The chemical problem at this site is to satisfy two kinds of surface at once. The target, a DUF4258 domain-containing protein from unclassified Ignavibacteria, displays aromatic rings on its strands, with charged side chains and backbone hydrogen-bonding groups among them. A binder has to cover the rings without leaving the polar groups unpartnered. The structures here are predicted, and every verdict on binding is computed from their interfaces, not measured.

Target sequence: MKPIRLSLHAQSYLIKRGFSFAEVESAIRNCEWHLTDQGRYDCRKNFTFEKMWNGVHYSTKQVRPIFVKEENEIVVITVYTYFF

Starting design, an 84-residue minibinder: DEMVRLLRSLSRDELRRLFVEYARYELRRAGGGSNPDDASLPDRQIENLVDLVAGGAPEETILAAVDAEFDDEFLAFLRAFAAQ

Co-folded model of the target and the binder:
């Protein structure tokens, strides 16, 4: 099982996009991976949110890391978050 | 601020189109999926962004929301979009 690392770019969005490393790891470890036509992987996991985001209450947060497999680690290039 | 000025110059319909188009564009640049169902932002989230701008939210609120949702290429895209 390869260790997971957030790139500096992905780390810069932790607070702004409201995800945690634990959520990213949970998505990568527990959800289906999809290989994109640009050679990267993504996956998605929904989490209970029930909080305010940018002034609106949402019940669900979806965390979607975009990542690559390296020889000795998984590198997360960026992370998107979506709110329902 | 130039970003806020440009955003405020757009109608609600233009804002919706802008946010949908950029979210898709950004996802593709990050190496995300090519599937049309990979269109990224949920409708409720798009409408919240539109409501912030068109509803006269303070400049700092608009900037924070854009900063959370979109990467640093957004302003260049907005400039081109507004110039059409």

The binder meets the target through helices 2, 3 and 4 and the long loop joining helices 2 and 3. Each variant is made from, and compared with, the best design so far.

## Variant 1: G32→N

Q: Is the G32→N variant predicted to bind the target worse?

A: Yes, far worse. The binder's loop glycine only grazes target T36, D37, Q38 and I66, and the asparagine finds no firm partner either. Meanwhile binder R28 and S34 lose their polar contacts with target D37 and Q38, suggesting that this loop accommodates the amide poorly. The starting design stays.

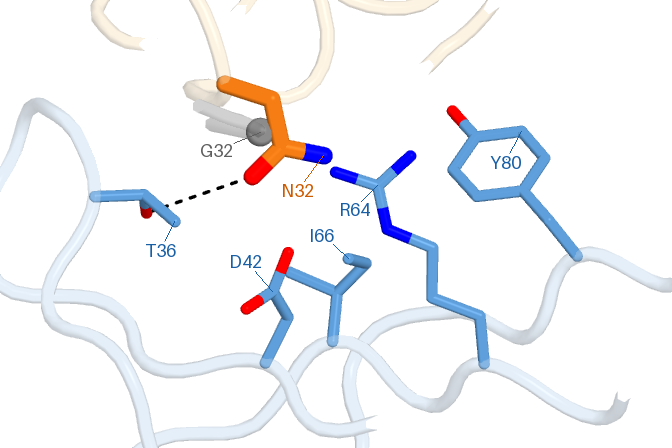
G32→N near target T36, D42, R64, I66 and Y80, with the old side chain gray, the new one orange and target residues blue. Dashes in these pictures mark polar contacts in a single prediction; a bond that most other predictions lack is treated as absent in the text.

## Variant 2: P42→F

Q: Might the P42→F variant be expected to bind more poorly?

A: Yes, poorer binding is expected. The loop proline rests against target Y82 and F84, whereas phenylalanine keeps only Y82. Binder L41 takes over at F84, but binder S40 leaves Y82. The larger ring seems to rearrange the packing without improving it, and is dropped.

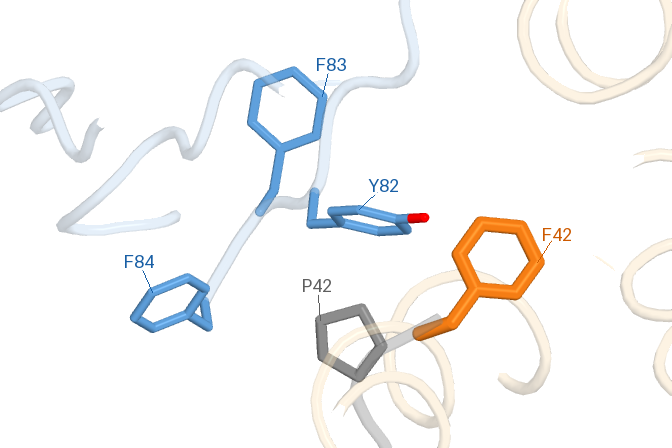
P42→F beside target Y82, F83 and F84.

## Variant 3: L41→D/A65→K

Q: Categorise L41→D/A65→K by prediction: affinity-enhancing, affinity-reducing or affinity-neutral.

A: Strongly affinity-reducing, as predicted, and neither swap is kept. Binder L41 lies against target Y82, while A65 in helix 4 just brushes target N54. The variant yields no reliable bound structure. Replacing a greasy contact with a carboxylate could be costly, but the lysine may share the blame.

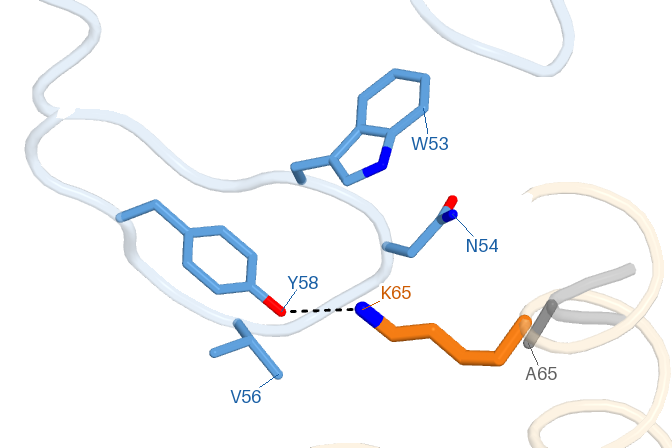
A65→K near target W53, N54, V56 and Y58.

## Variant 4: P42→V

Q: Is the P42→V variant predicted to bind worse?

A: Yes, far worse. Valine is close to proline in size, yet makes no lasting contact with the target. Binder L41 and R44 reach target F84, but binder L27, S34 and S40 give up contacts. A similar nonpolar volume apparently cannot stand in for the ring, so proline stays.

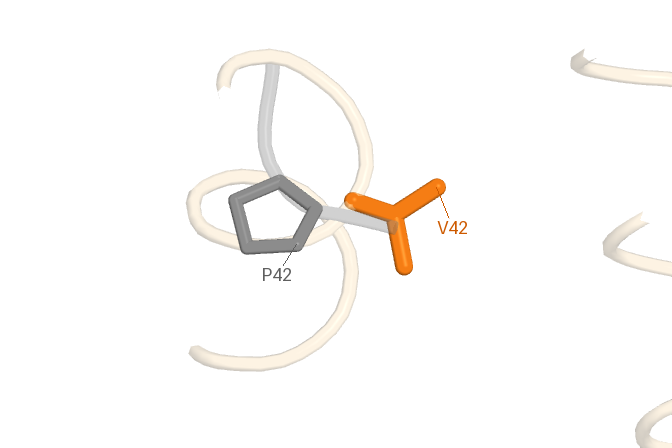
P42→V, with the old binder laid onto the new pose and no target residue close enough to draw.

## Variant 5: P42→I

Q: Might P42→I be expected to weaken binding?

A: Yes, weaker binding is expected. Isoleucine only skims target Y82 and loses F84. Despite gains elsewhere, including a backbone hydrogen bond from binder G33 to target R64, binder E26 and L27 stop packing against target Y80 and R64, respectively. Extra hydrophobic bulk again seems a poor fit, and is discarded.

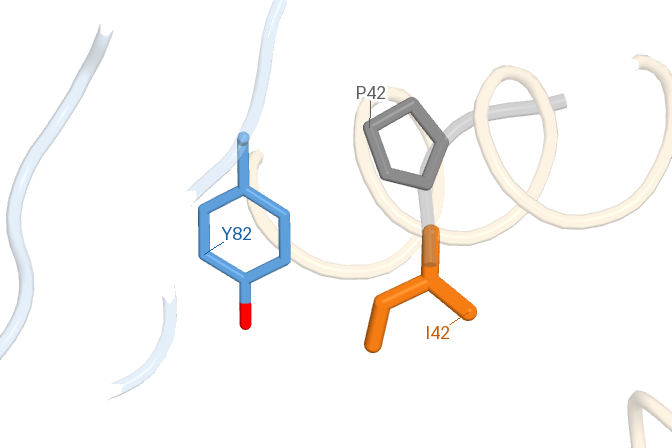
P42→I beside target Y82, with the old binder laid onto the new pose.

## Variant 6: G31→A/P42→S

Q: Categorise G31→A/P42→S: is it predicted to enhance, reduce or preserve affinity?

A: It is predicted to enhance affinity, and both swaps go forward. Serine keeps the contact with target F84 and hydrogen-bonds to the backbone of target F83, which proline did not do. Binder A39 gains a backbone hydrogen bond to target Y82, and binder S40 settles on Y80.

At loop position 31, alanine loses glycine's backbone bond to target T36, and binder R28 and S34 let go of target D37 and Q38. This variant alone cannot apportion the credit.

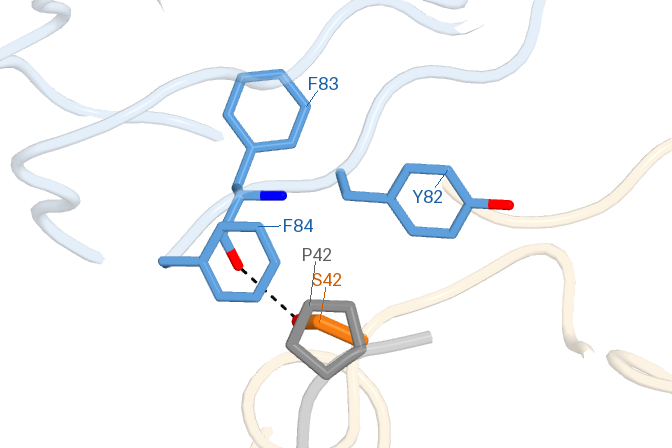
P42→S beside target Y82, F83 and F84.

## Variant 7: A31→G

Q: Is the A31→G variant predicted to bind worse?

A: No, better. Alanine touched the target only lightly, while glycine restores the backbone hydrogen bond to target T36. Binder R28 regains target Q38, and binder G33 pairs backbone to backbone with target D37. Glycine's flexibility probably helps the loop lie close.

This becomes the best design so far. It differs from the start only by P42→S, so the serine accounts for the earlier gain.

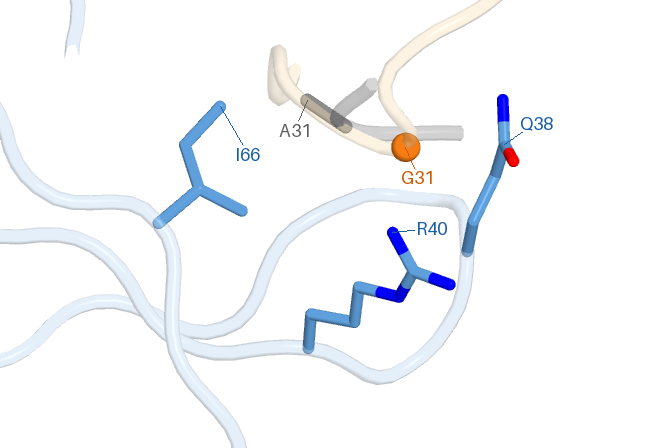
A31→G near target Q38, R40 and I66.

## Variant 8: S40→L/E69→S

Q: Might S40→L/E69→S be expected to bind more poorly?

A: Yes, much poorer binding is expected. Leucine sits on target Y80 as the loop serine did, adding no new partner. In helix 4, shortening E69 removes its hydrogen bond to target N54. Binder E26 also loses its hold on Y80. Either swap could be responsible, and both are dropped.

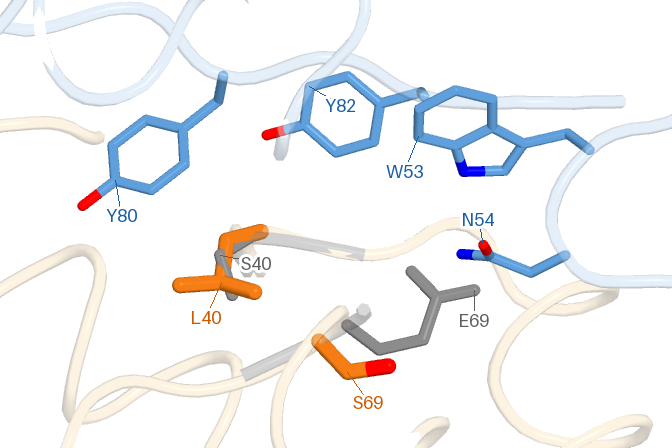
S40→L/E69→S with target W53, N54, Y80 and Y82.

## Variant 9: G32→K

Q: Categorise the predicted effect of G32→K: affinity-enhancing, affinity-reducing or affinity-neutral.

A: Affinity-reducing in the model. Like glycine, lysine merely brushes target T36 and I66. Binder A68 gains a contact with target N54, but binder E26 leaves target Y80 and binder R28 leaves target Q38. The long cation seems to offer nothing in return, and is not kept.

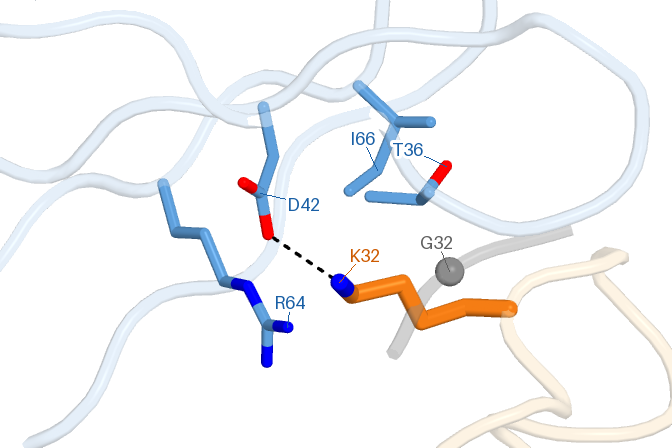
G32→K near target T36, D42, R64 and I66.

## Variant 10: N35→Q/S40→Y

Q: Is the N35→Q/S40→Y variant predicted to bind worse?

A: Yes, worse, so the best design so far stands. Glutamine loses the faint contact that loop residue N35 had with target D37, and tyrosine lies against target Y80 just as serine did. These small contact changes do not explain the decline or single out either swap.

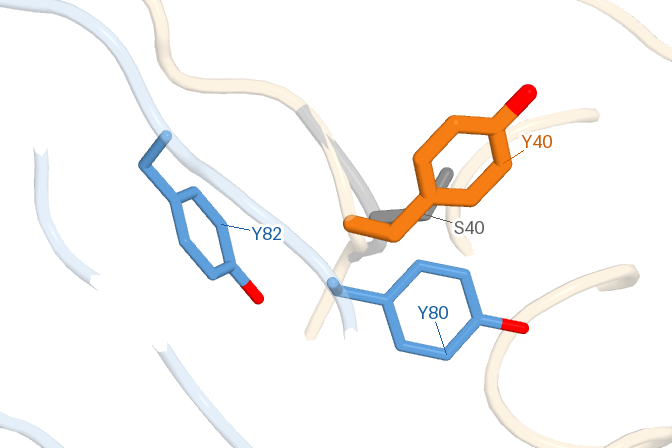
S40→Y beside target Y80 and Y82.

## Variant 11: G32→N

Q: With serine now at binder position 42, might G32→N be expected to bind more poorly?

A: No; it should bind better, and it is carried forward. Where glycine hardly met the target, asparagine hydrogen-bonds to target R40 and Y80 and nestles against I66 and Y80. Binder G31 pairs with the backbone of target Q38, although binder E26 loses Y80 and binder R28 loses Q38.

Variant 1 differs from this one only in having proline at 42. Serine presumably lets the loop place the amide, which can both donate and accept hydrogen bonds, within reach of partners.

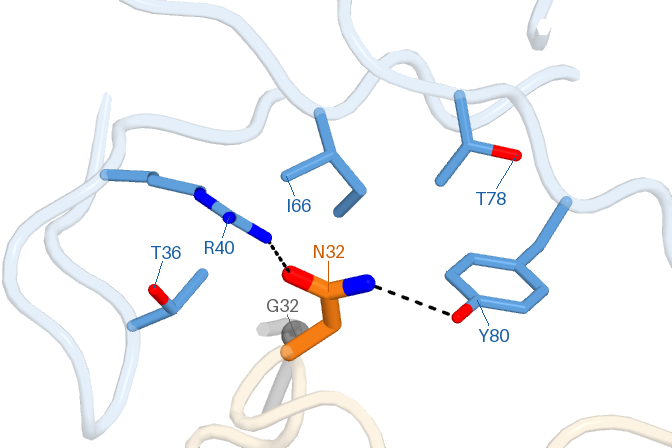
G32→N among target T36, R40, I66, T78 and Y80.

## Variant 12: G33→R/N48→R

Q: Categorise G33→R/N48→R: is it predicted to enhance, reduce or preserve affinity?

A: It is predicted to reduce affinity sharply. Loop residue R33 loses glycine's backbone pairing with target D37 and forms no salt bridge instead. In helix 3, R48 stays on target V56 but trades a hydrogen bond to target Y58 for one to the N54 backbone. Binder N32 loses target R40, and binder E26 loses target R17. New contacts from binder A30 and S34 apparently fail to compensate. The swaps' effects are inseparable, and neither stays.

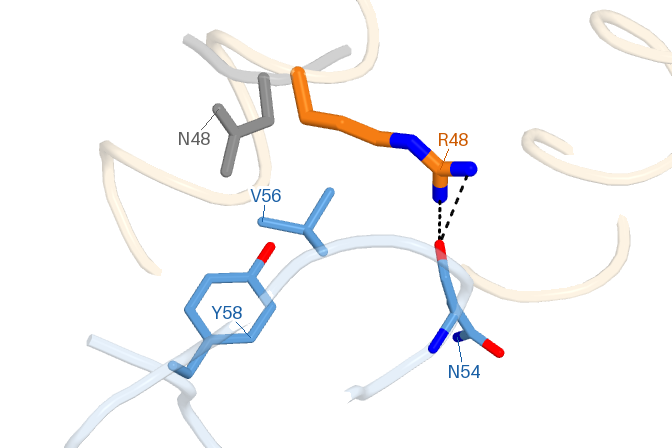
N48→R beside target N54, V56 and Y58.

## Variant 13: A39→L

Q: Is the A39→L variant predicted to bind worse?

A: Yes, worse. This loop position hydrogen-bonds to target Y82 through its backbone, and leucine keeps that bond while adding no packing. Binder G31 and G33 lose their backbone pairing with target Q38 and D37, so the added bulk may disturb the loop at a distance. Alanine stays.

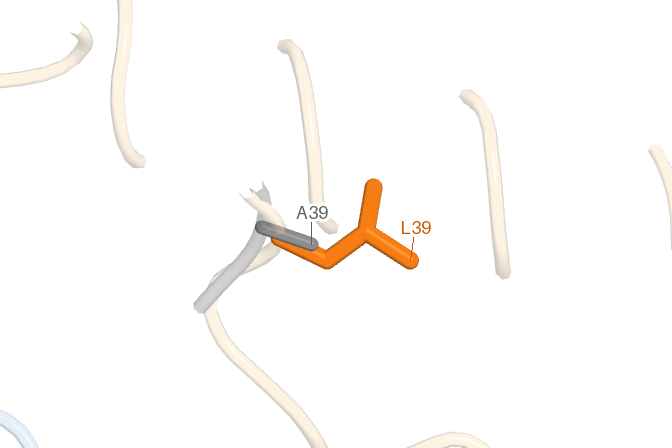
A39→L, with no target residue close enough to draw.

## Variant 14: D38→G/Q45→M

Q: Might D38→G/Q45→M be expected to bind more poorly?

A: Yes, far poorer binding is expected. Glycine removes the salt bridges from the binder's loop aspartate to target R44 and R64. In helix 3, methionine keeps glutamine's packing on target Y58 and F83 and adds Y82, but its side chain cannot hydrogen-bond to the F83 backbone. The binder shifts, and its N32 loses target R40 and I66. Either polar loss could matter, and both swaps are discarded.

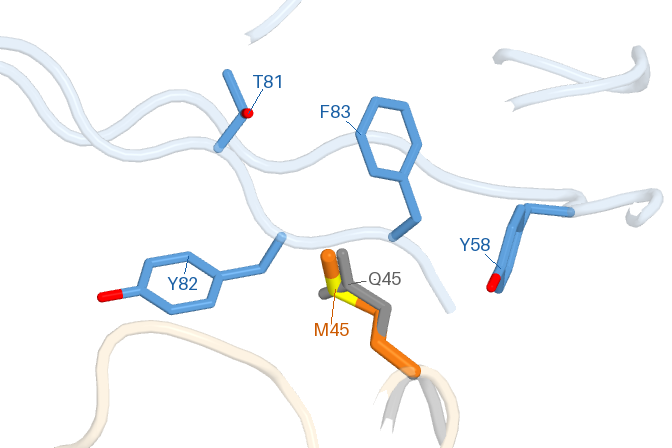
Q45→M among target Y58, T81, Y82 and F83.

## Variant 15: L27→Q/S40→P

Q: Categorise the predicted effect of L27→Q/S40→P: affinity-enhancing, affinity-reducing or affinity-neutral.

A: Strongly affinity-reducing in the model. Binder L27 in helix 2 and S40 in the loop both lean on target Y80. The variant has no dependable pose, so its contacts cannot be read. Glutamine makes one position polar and proline stiffens the other, and either might unseat the binder. Neither is kept.

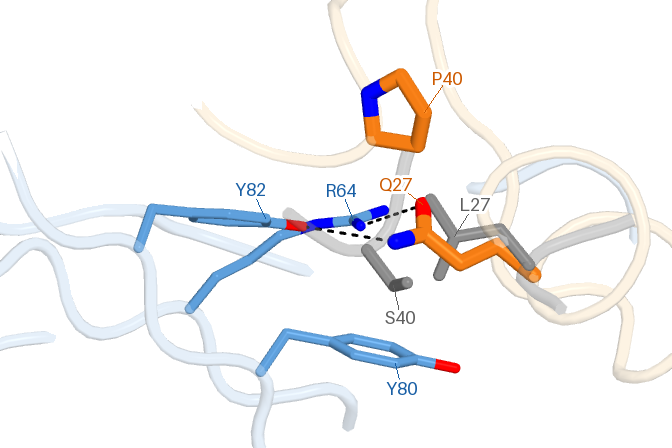
L27→Q/S40→P with target R64, Y80 and Y82.

## Variant 16: Q45→E

Q: Is the Q45→E variant predicted to bind worse?

A: Yes, far worse, and no trustworthy complex emerges. Glutamine lies against target Y58 and F83 and hydrogen-bonds to the F83 backbone. Glutamate has nearly the same shape, but lacks the amide's donor and brings a charge among aromatic rings. The position probably needs a neutral donor, which methionine also lacks. Glutamine stays.

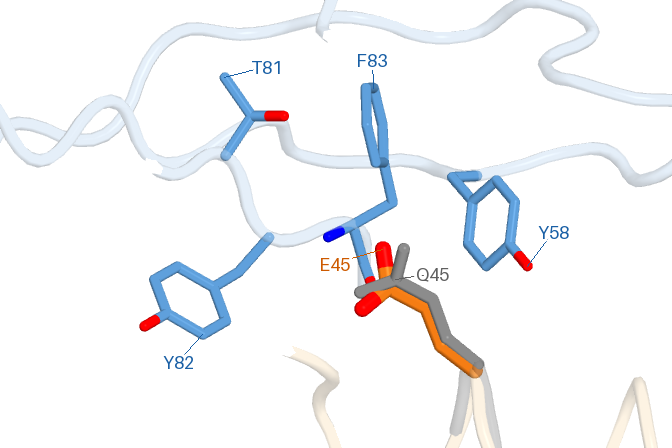
Q45→E near target Y58, T81, Y82 and F83, with the variant laid onto the earlier design's pose.

## Variant 17: A39→G

Q: Might A39→G be expected to weaken binding?

A: Yes, weaker binding is expected, and alanine is retained. The backbone hydrogen bond to target Y82 survives, so the contacts leave the result unexplained. Since leucine also fares worse, alanine may steady the loop without crowding it.

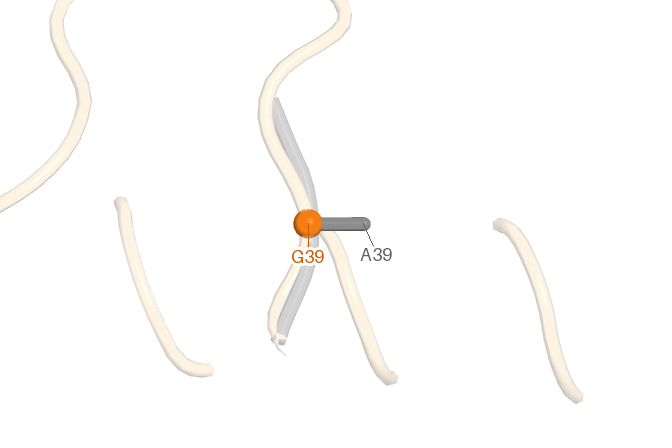
A39→G, with no target residue near enough to be shown.

## Variant 18: N32→R

Q: Categorise N32→R: is it predicted to enhance, reduce or preserve affinity?

A: It is predicted to reduce affinity greatly, so asparagine stays. Arginine gives up the amide's contacts with target R40, I66 and Y80 and only grazes T36 and D37. Binder A30 picks up target R40 and Y80, but binder G31 and G33 lose their backbone pairing. Like lysine, arginine seems too long for this spot and ill suited to the positively charged target R40 nearby.

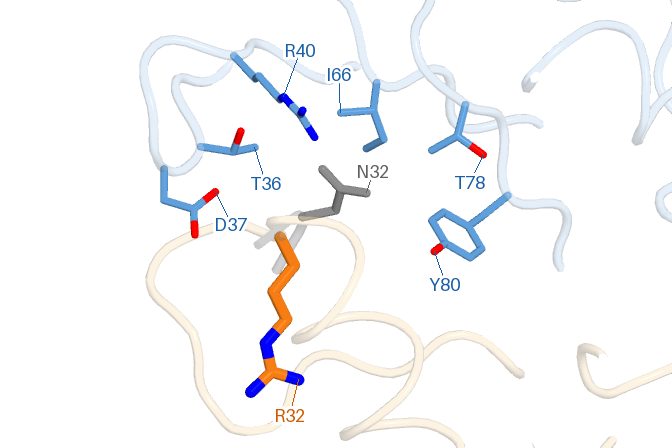
N32→R among target T36, D37, R40, I66, T78 and Y80.

## What this target asks of a binder

The best design overall is variant 11, carrying G32→N/P42→S. Its modelled interface is confident, and it is predicted to bind far better than the start.

Final design: DEMVRLLRSLSRDELRRLFVEYARYELRRAGNGSNPDDASLSDRQIENLVDLVAGGAPEETILAAVDAEFDDEFLAFLRAFAAQ

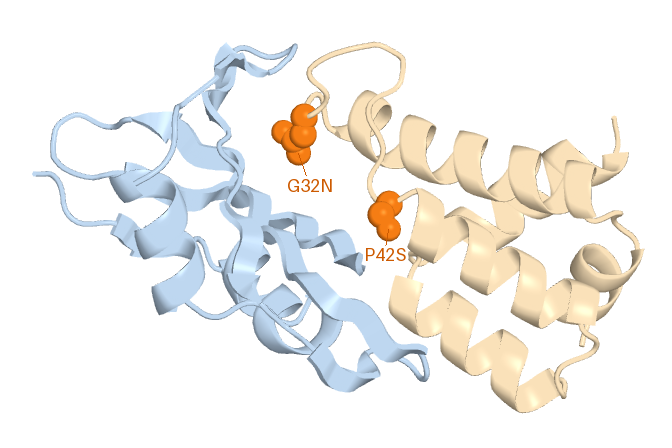
The whole final complex, with the target pale blue, the binder pale orange and side chains that differ from the start as orange spheres.

The predictions favor compact, neutral hydrogen-bonding side chains beside the target's aromatic rings. Binder S42 and Q45 engage the backbone of target F83 while packing on nearby rings. Binder N32 links target R40 and Y80, though it helps with serine at 42 and hurts with proline there. Glycine is favored over alanine at binder position 31, near target Q38, and alanine over glycine or leucine at 39.

Other binder residues contribute in the model but were never changed alone. G33 pairs with the target D37 backbone, D38 bridges target R44 and R64, and E26 bridges target R17. L27 and S40 cover target Y80, while R44 and N48 meet target Y58.

The predictions argue against phenylalanine or branched hydrophobes at binder position 42, long cations at 32 and a negative charge at 45. They favor keeping the loop close to the target, with each polar group in reach of a partner.